Fitting a nanobody loop to flatworm NatE

An exposed beta strand poses a two-part chemical problem. Its backbone offers hydrogen bonds to a partner that lies in register, while the surrounding side chains, some greasy and some charged, each need suitable company. This site on NatE, an N-terminal methionine acetyltransferase from Platyhelminthes, has such a strand beside hydrophobic helices. All structures and binding effects here come from computation, not measurement.

The target sequence: MYKKIELGQLTPHNIKQFRLINQTVFPVTYTEKFYSDVLKNSKMCRLAYFNDIVVGAVSYRIENVVVKNVDLSADDNYGQTSQTVKKCYIMTLGCLAPYRGYGVGTLMLKHVIKSCLKHGGIKSIYLHVHVGNEGAVAFYKRLVLKSLER

The starting nanobody: EVQLVESGGGLVEAGGSLRLSCVASGLTFKLANMAWFRQVPGQEREFVSHISKDGSSTYYADSVKGRFTISRDNAKNAMYLQMNELKPDDTAVYYCAARVRVPNEGILNIKIDFWGQGTQVTVSS

In silico complex, binder last:
Amino acid sequence: MYKKIELGQLTPHNIKQFRLINQTVFPVTYTEKFYSDVLKNSKMCRLAYFNDIVVGAVSYRIENVVVKNVDLSADDNYGQTSQTVKKCYIMTLGCLAPYRGYGVGTLMLKHVIKSCLKHGGIKSIYLHVHVGNEGAVAFYKRLVLKSLER
Amino acid sequence: EVQLVESGGGLVEAGGSLRLSCVASGLTFKLANMAWFRQVPGQEREFVSHISKDGSSTYYADSVKGRFTISRDNAKNAMYLQMNELKPDDTAVYYCAARVRVPNEGILNIKIDFWGQGTQVTVSS
Repeated sequence: MYKKIELGQLTPHNIKQFRLINQTVFPVTYTEKFYSDVLKNSKMCRLAYFNDIVVGAVSYRIENVVVKNVDLSADDNYGQTSQTVKKCYIMTLGCLAPYRGYGVGTLMLKHVIKSCLKHGGIKSIYLHVHVGNEGAVAFYKRLVLKSLER
Repeated sequence: EVQLVESGGGLVEAGGSLRLSCVASGLTFKLANMAWFRQVPGQEREFVSHISKDGSSTYYADSVKGRFTISRDNAKNAMYLQMNELKPDDTAVYYCAARVRVPNEGILNIKIDFWGQGTQVTVSS
């Protein structure tokens, strides 16, 4: 079987596939406003194709965030500053269970990193994982373990 | 697999005390900055307290300063929240969060927050 993993842009013609991925992968239901906002900023969304079948998707946004004496973020920056910084928030990143382990998630994350680097001025990429989401946990745990072995 | 298991929640009268625990497995606990958040239905999740990975720095939301104490035991892969002088306003689901940084060579930090399922704390008047 030939393996071809590619990313494609979100369009009004394929938004239904993006919805299906989110409904299948995530335990939460996203609002119609979420989907319309993602369409308006479609360059910050990609569908992942495995042999021309949509098997995953990523959506993200660039936020201007005021950093102050805040919790976990402050620890990273010694956040005694009230300055505005740019952060990239990964809102969704997921892949259908049968297609995990083929590098789909890694390709999507690499795209987000590359997009942030081209944008410029972005200090960090931020995301949340609930421990009940075993696929996401496995993916991000592996990413963390690789960094420790360097 | 990563697990963050909160425990120690329950029903308590105002002025009482509770001790929350969060036990982690499947991640390198000593490298995680740990936090407690809480959430009342219909409201945004609220920061409660944070403790750095080596335990040297702690932070508290103004609403809990002087009443709550965060601590950690890296040998047991556990974080704790001692909650004293509880008020009805402290009623919420309390979530354990672990933030782990993945270095990206050169310029970007990737921060991953792992979230537990939460434990209910109810303070009656």

Numbering runs sequentially along each chain, without an antibody scheme. The nanobody's CDR3 loop pairs with the target strand from Ile125 to Val129. Each candidate makes substitutions in the template, the best design so far. Substituted residues belong to the nanobody, and the residues they touch belong to the target.

Q: Ser52 in CDR2 has no steady contact, while Ile112 in CDR3 rests against Leu127 and Tyr140. What do Ser52 to Asn and Ile112 to Leu do?

A: Predicted affinity falls sharply, and no reliable binding pose emerges. Leucine branches differently from isoleucine and may fit this hydrophobic spot poorly, though Asn52 could contribute.

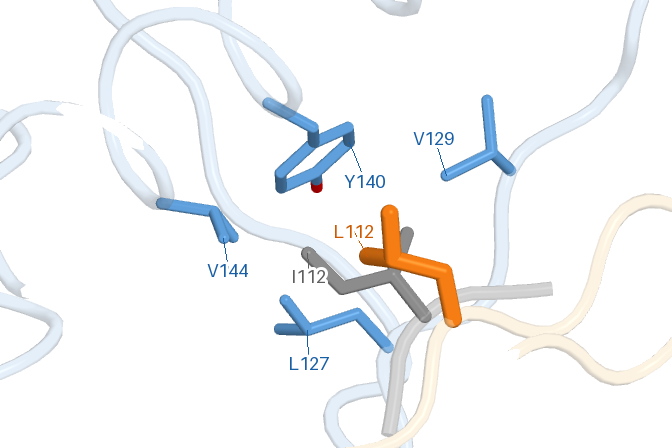
Ile112 to Leu near target Leu127 and Tyr140, with the old side chain gray, the new one orange and target residues blue. Dashes in these pictures mark polar contacts in a single prediction; the text goes by what most predictions agree on, which may be fewer bonds.

Q: Lys111 in CDR3 forms a salt bridge with Asp76, touches Ser124 and Tyr126, and pairs with the strand. What about Lys111 to Arg?

A: The substitution is predicted to be harmless, and the template stays. Arginine keeps the backbone bonds and touches Ser73 and Tyr126, but loses the bridge and sits near the like-charged Lys87. That bridge seems dispensable.

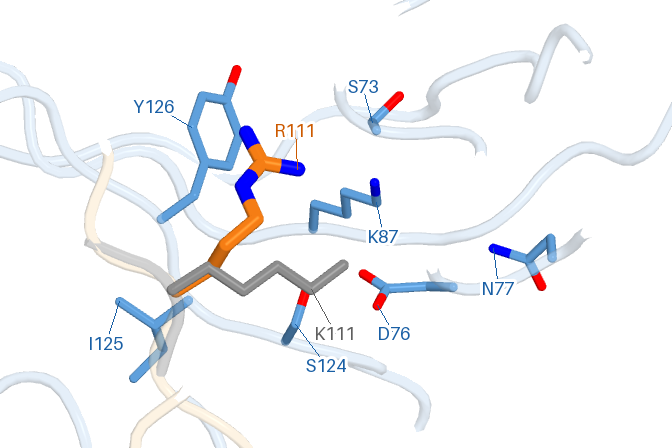
Lys111 to Arg near target Ser73, Asp76, Lys87 and Tyr126.

Q: Glu105 in CDR3 has no lasting partner, and Ile112 meets Leu127 and Tyr140. How do Glu105 to Ala and Ile112 to Arg fare?

A: They are predicted to destabilize the complex severely, leaving its arrangement uncertain. Burying arginine's charge among hydrophobic residues is the likelier cause.

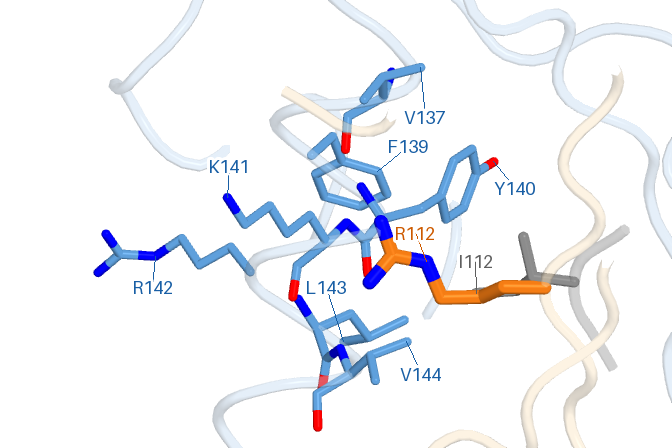
Ile112 to Arg, overlaid on the template's pose, near target Tyr140, Leu143 and Val144.

Q: In CDR3, Leu108 touches Leu117 and Ile122, and Ile110 touches target Ile113 and Ile125. What follows from Leu108 to Ile and Ile110 to Met?

A: Predicted affinity hardly moves, so neither is kept. Ile108 meets Cys116, Leu117, Ser124 and Ile125, while Met110 reaches target Leu109, Tyr140 and Leu143. This greasy surface apparently accepts several shapes.

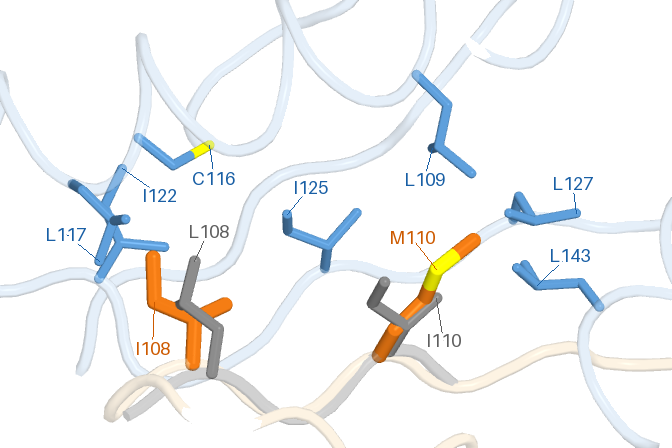
Leu108 to Ile and Ile110 to Met near target Leu109, Leu117, Ile125 and Leu143.

Q: Ile112 contacts Leu127 and Tyr140, while Asp113 hydrogen-bonds to His128 and pairs with Leu127 and Val129. What happens with Ile112 to Leu and Asp113 to Glu?

A: The modelled interface deteriorates badly, with no trustworthy placement. Leu112 has now fared poorly with different partners, which casts suspicion on it without isolating it.

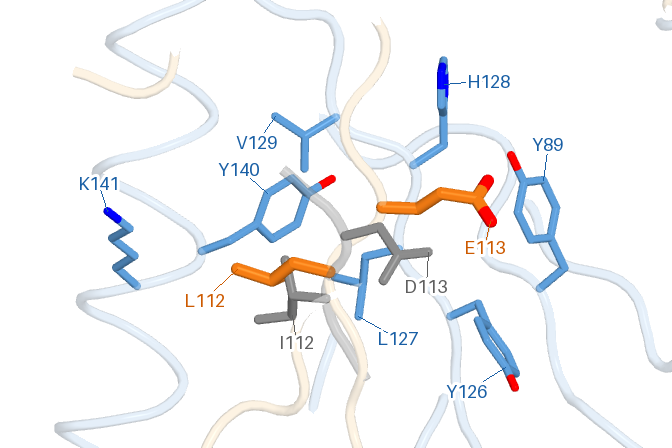
Ile112 to Leu and Asp113 to Glu near target Leu127, His128 and Tyr140.

Q: Thr28 in CDR1 makes no steady contact, and Ile107 in CDR3 touches Leu117. What do Thr28 to Trp and Ile107 to Val bring?

A: The pair is predicted to strengthen binding, and this candidate becomes the template. Trp28 lies against Val144, Leu145 and Leu148, Val107 has no steady partner, and nanobody Gly26 loses its bond to target Lys141. Covering the hydrophobic helix may help, but either substitution could be responsible.

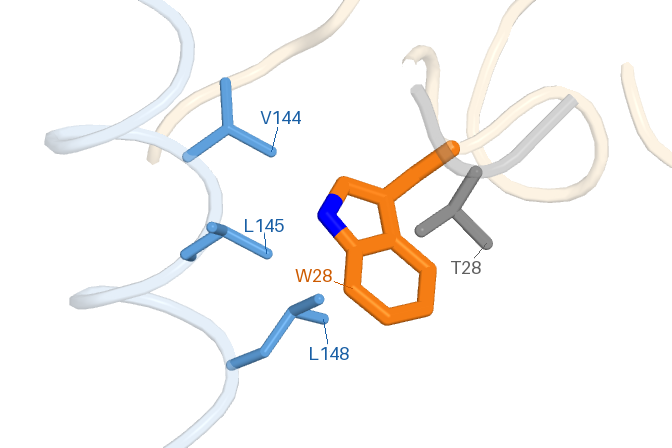
Thr28 to Trp near target Val144, Leu145 and Leu148.

Q: With Trp28 lying against Val144, Leu145 and Leu148, what does Trp28 to Ile do?

A: Predicted affinity rises, and Ile28 is carried forward. It makes no steady contact, so the ring was evidently unnecessary. Elsewhere, nanobody Phe114 gains target Tyr140 and Lys111 approaches target Lys87, but the contacts do not clearly explain the gain.

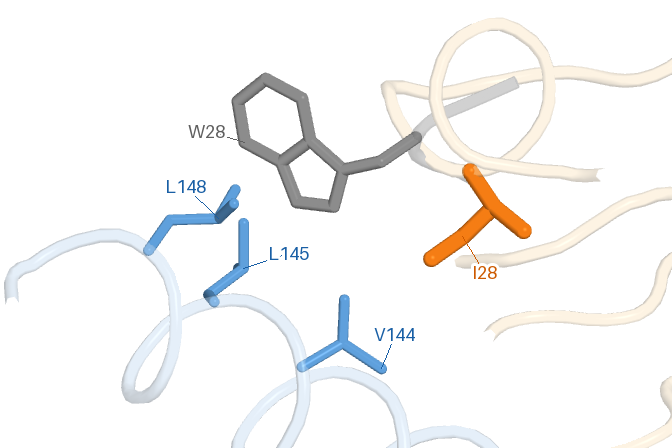
Trp28 to Ile near target Val144, Leu145 and Leu148.

Q: In CDR3, Arg99 has no persistent contact, and Phe114 sits against Val129 and Tyr140. What about Arg99 to Tyr and Phe114 to Val?

A: This pair is predicted to be very harmful, and its docking is unresolved. Valine may be too small to replace the ring, although Tyr99 could also disturb the loop.

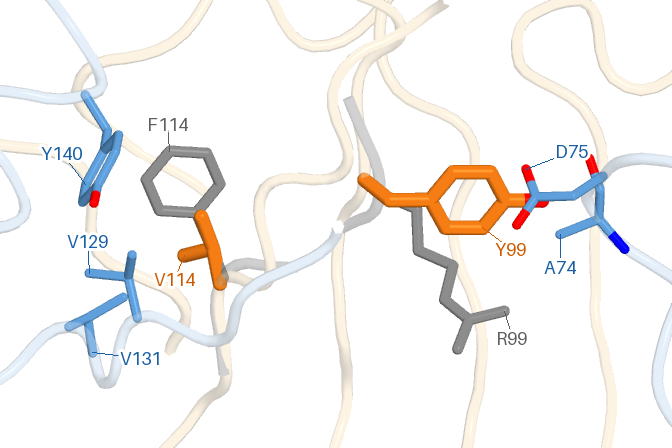
Arg99 to Tyr and Phe114 to Val, overlaid on the template's pose, near target Asp75, Val129 and Tyr140.

Q: Ile110 now touches target Leu109, and Ile112 still meets Leu127 and Tyr140. How do Ile110 to Leu and Ile112 to Pro fare?

A: They are predicted to weaken binding greatly, and no dependable pose appears. Proline is the stronger suspect, since it would probably distort the middle of the paired strand.

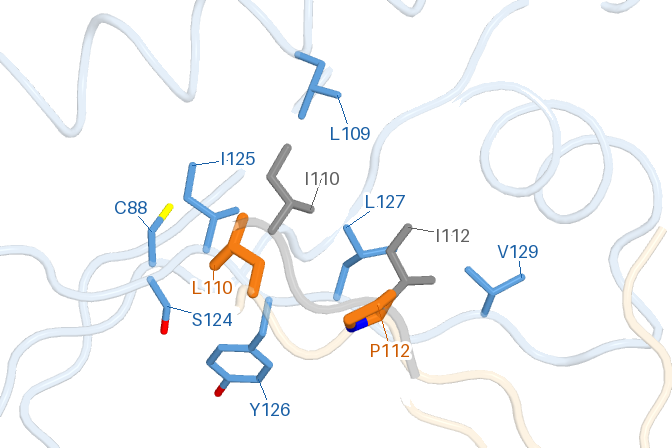
Ile110 to Leu and Ile112 to Pro, overlaid on the template's pose, near target Leu109, Ile125 and Leu127.

Q: Leu108 contacts Cys116, Leu117, Ile122, Lys123 and Ile125, and Ile112 contacts Leu127 and Tyr140. What comes of Leu108 to Pro and Ile112 to Thr?

A: Predicted affinity drops steeply, with the nanobody's position left in doubt. Threonine keeps isoleucine's branching but puts a hydroxyl in a greasy spot. Proline may also misdirect the loop.

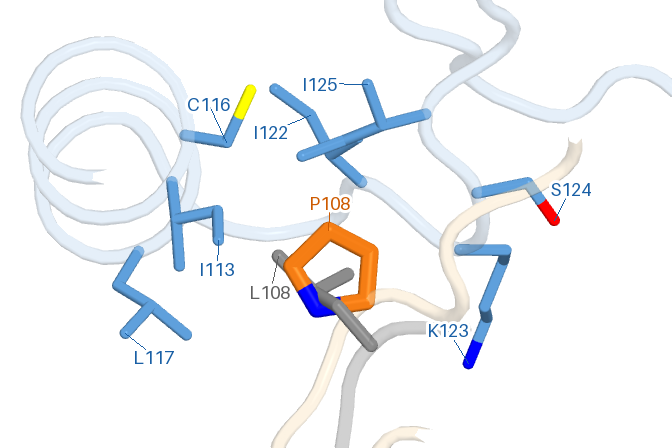
Leu108 to Pro near target Cys116, Leu117, Ile122 and Ile125.

Q: Lys111 now bridges to Asp75 and Asp76 while lying near Lys87, and Phe114 touches Val129 and Tyr140. What do Lys111 to Leu and Phe114 to Met do?

A: The modelled interface deteriorates greatly. Leu111 keeps the backbone pairing but forms no salt bridges, and Met114 retains only Val129. Either a greasy residue in polar surroundings or the missing ring could account for it.

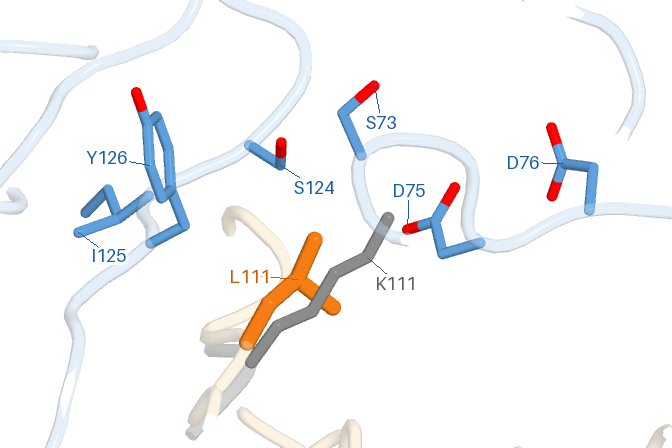
Lys111 to Leu near target Asp75, Asp76, Ser124 and Tyr126.

Q: Ile28 has no steady partner, while Lys111 reaches Asp75, Asp76, Ser124 and Tyr126. What about Ile28 to Glu and Lys111 to Met?

A: Together they are predicted to destabilize the complex substantially. Glu28 finds no partner, and Met111 keeps only the backbone bonds. This again suggests that position 111 prefers a polar side chain, though Glu28 may share the blame.

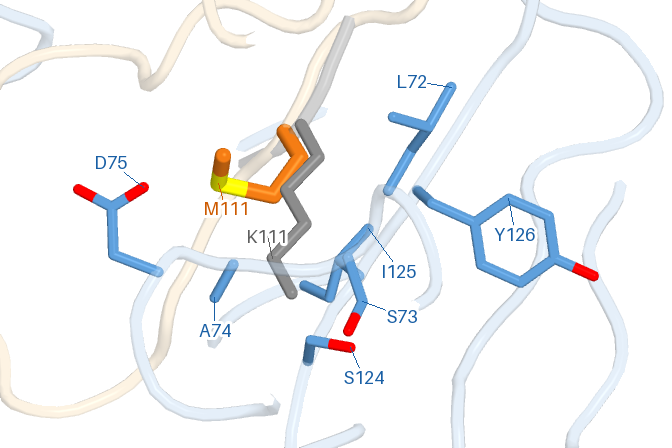
Lys111 to Met near target Asp75, Ser124 and Tyr126.

Q: Tyr59 in CDR2 touches Tyr78, and Ile110 touches target Leu109. What follows from Tyr59 to Thr and Ile110 to Leu?

A: Both together are predicted to be harmless, and the template is unchanged. Thr59 still meets Tyr78, and Leu110 adds Ile125. Leucine's apparent fit here points further toward Pro112 as the problem in their earlier pairing.

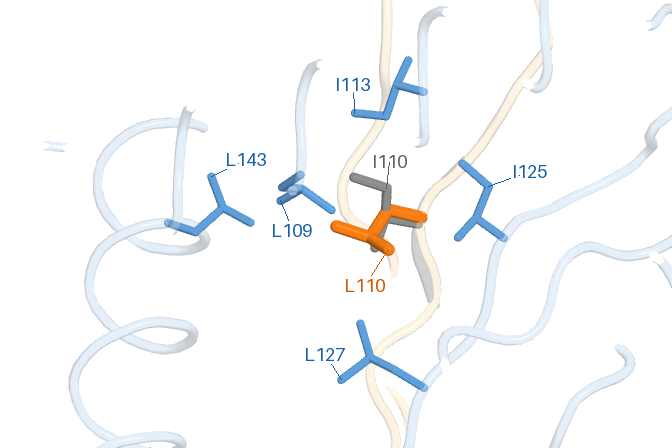
Ile110 to Leu near target Leu109, Ile113 and Ile125.

Q: Asn104 in CDR3 only grazes target Ile113, and Ile110 leans on target Leu109. How do Asn104 to Ser and Ile110 to Asp fare?

A: Predicted affinity plunges, and the model settles on no clear complex. Aspartate would probably have to shed water against a hydrophobic surface that offers its charge nothing in return.

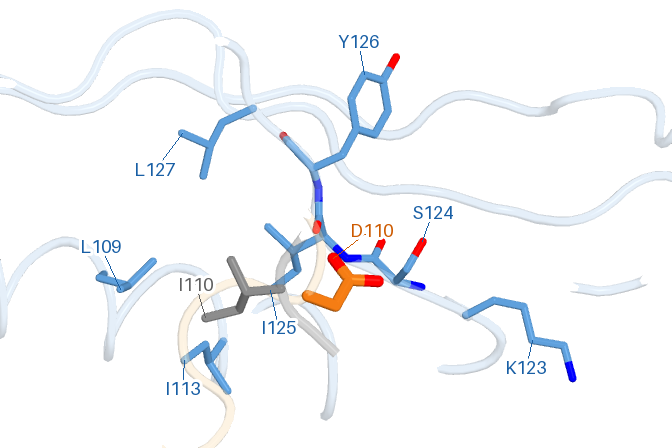
Ile110 to Asp, overlaid on the template's pose, near target Leu109, Ile113 and Ile125.

Q: Ile110 meets target Leu109, and Phe114 meets Val129 and Tyr140. What happens with Ile110 to Glu and Phe114 to Trp?

A: The combination is predicted to weaken binding drastically, without a credible pose. An acid at 110 is again suspect, and tryptophan may also crowd the space that phenylalanine fills.

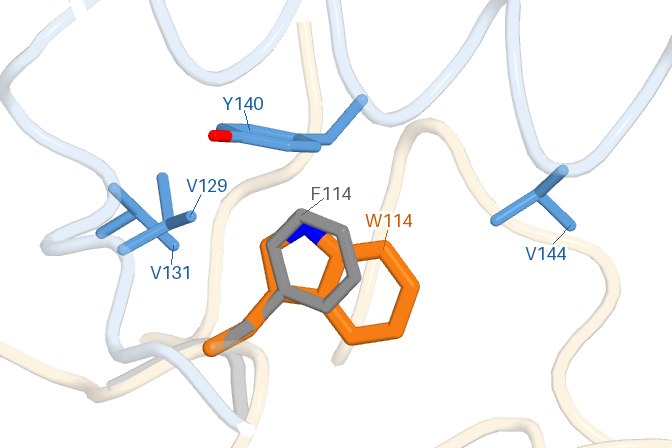
Phe114 to Trp, overlaid on the template's pose, near target Val129, Val131 and Tyr140.

Q: Asn109 in CDR3 bonds to Ile125 through its backbone, and Asp113 pairs with the strand and hydrogen-bonds to His128. What about Asn109 to Pro and Asp113 to Tyr?

A: The modelled interface improves, giving a new template. Pro109 touches Ser124, Tyr113 lies against Tyr126 and His128, and both keep their backbone bonds. Proline may stiffen the entry to the strand while tyrosine adds aromatic contact, but their contributions cannot be separated.

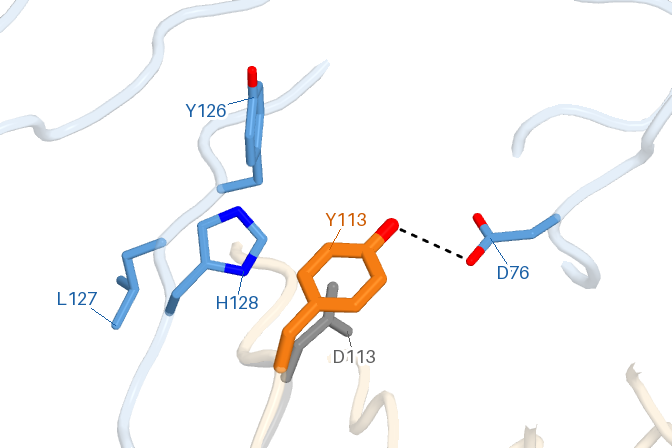
Asp113 to Tyr near target Tyr126, Leu127 and His128.

Q: Leu108 touches Cys116, Ile122 and Ile125, while Lys111 touches Tyr126 and lies near Lys87, now without salt bridges. What do Leu108 to Gly and Lys111 to Glu do?

A: They are predicted to be helpful, and both enter the template. Glu111 forms a salt bridge with Lys87 and a hydrogen bond to Ser124, plausibly turning repulsion into attraction. Gly108 merely brushes the target, but neighbouring Val107 gains Cys116 and Ile122, perhaps filling the vacated space.

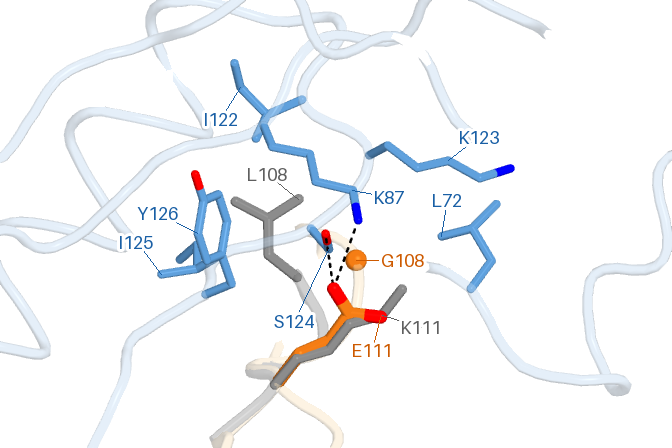
Leu108 to Gly and Lys111 to Glu near target Lys87, Ile122 and Ser124.

Q: Gly108 skims Ile122, Lys123 and Ser124, and Tyr113 rests against Tyr126 and His128. What comes of Gly108 to Leu and Tyr113 to Leu?

A: Predicted affinity falls, so the template stands. Leu108 contacts Cys116, Leu117, Ile122 and Ile125, while nanobody Val107 loses Cys116 and Ile122. Leu113 keeps only its backbone bonds. Losing the aromatic contact or displacing the valine could explain the decline.

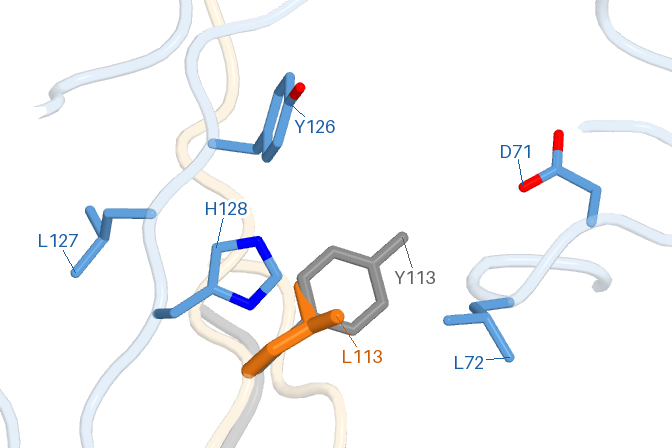
Tyr113 to Leu near target Tyr126, Leu127 and His128.

The best design overall is the candidate that introduces Gly108 and Glu111, also carrying Ile28, Val107, Pro109 and Tyr113. It is predicted to bind far more strongly than the start, with a confidently modelled interface.

Its sequence: EVQLVESGGGLVEAGGSLRLSCVASGLIFKLANMAWFRQVPGQEREFVSHISKDGSSTYYADSVKGRFTISRDNAKNAMYLQMNELKPDDTAVYYCAARVRVPNEGVGPIEIYFWGQGTQVTVSS

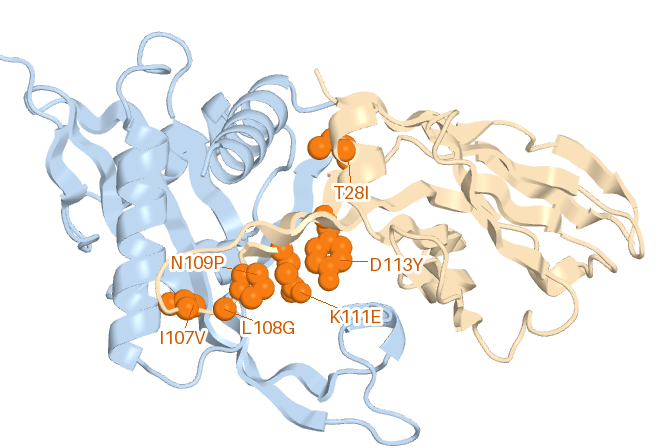
The final complex, with the target pale blue, the nanobody pale orange and side chains that differ from the start as orange spheres.

For this target, the predictions favor a strand running from nanobody Pro109 to Trp115, its backbone paired with target Ile125, Leu127, Val129 and Val131. One face should be hydrophobic. Position 110 accepts isoleucine, leucine or methionine near target Leu109. Ile112, against Leu127 and Tyr140, and Phe114, against Val129 and Tyr140, look best left alone: every candidate changing either is predicted to be much worse, although each carries a second substitution.

On the other face, the predictions favor Glu111 opposite target Lys87 and Ser124, and aromatic Tyr113 against Tyr126 and His128, beside Trp115 on His128 and His130. Just before the strand, the preferred combination is Val107, Gly108 and Pro109, with the valine covering target Cys116, Leu117 and Ile122. Isoleucine is favored over tryptophan at 28, for unclear reasons. The features to avoid appear to be charge at 110 or 112, proline at 112 and a purely greasy side chain at 111.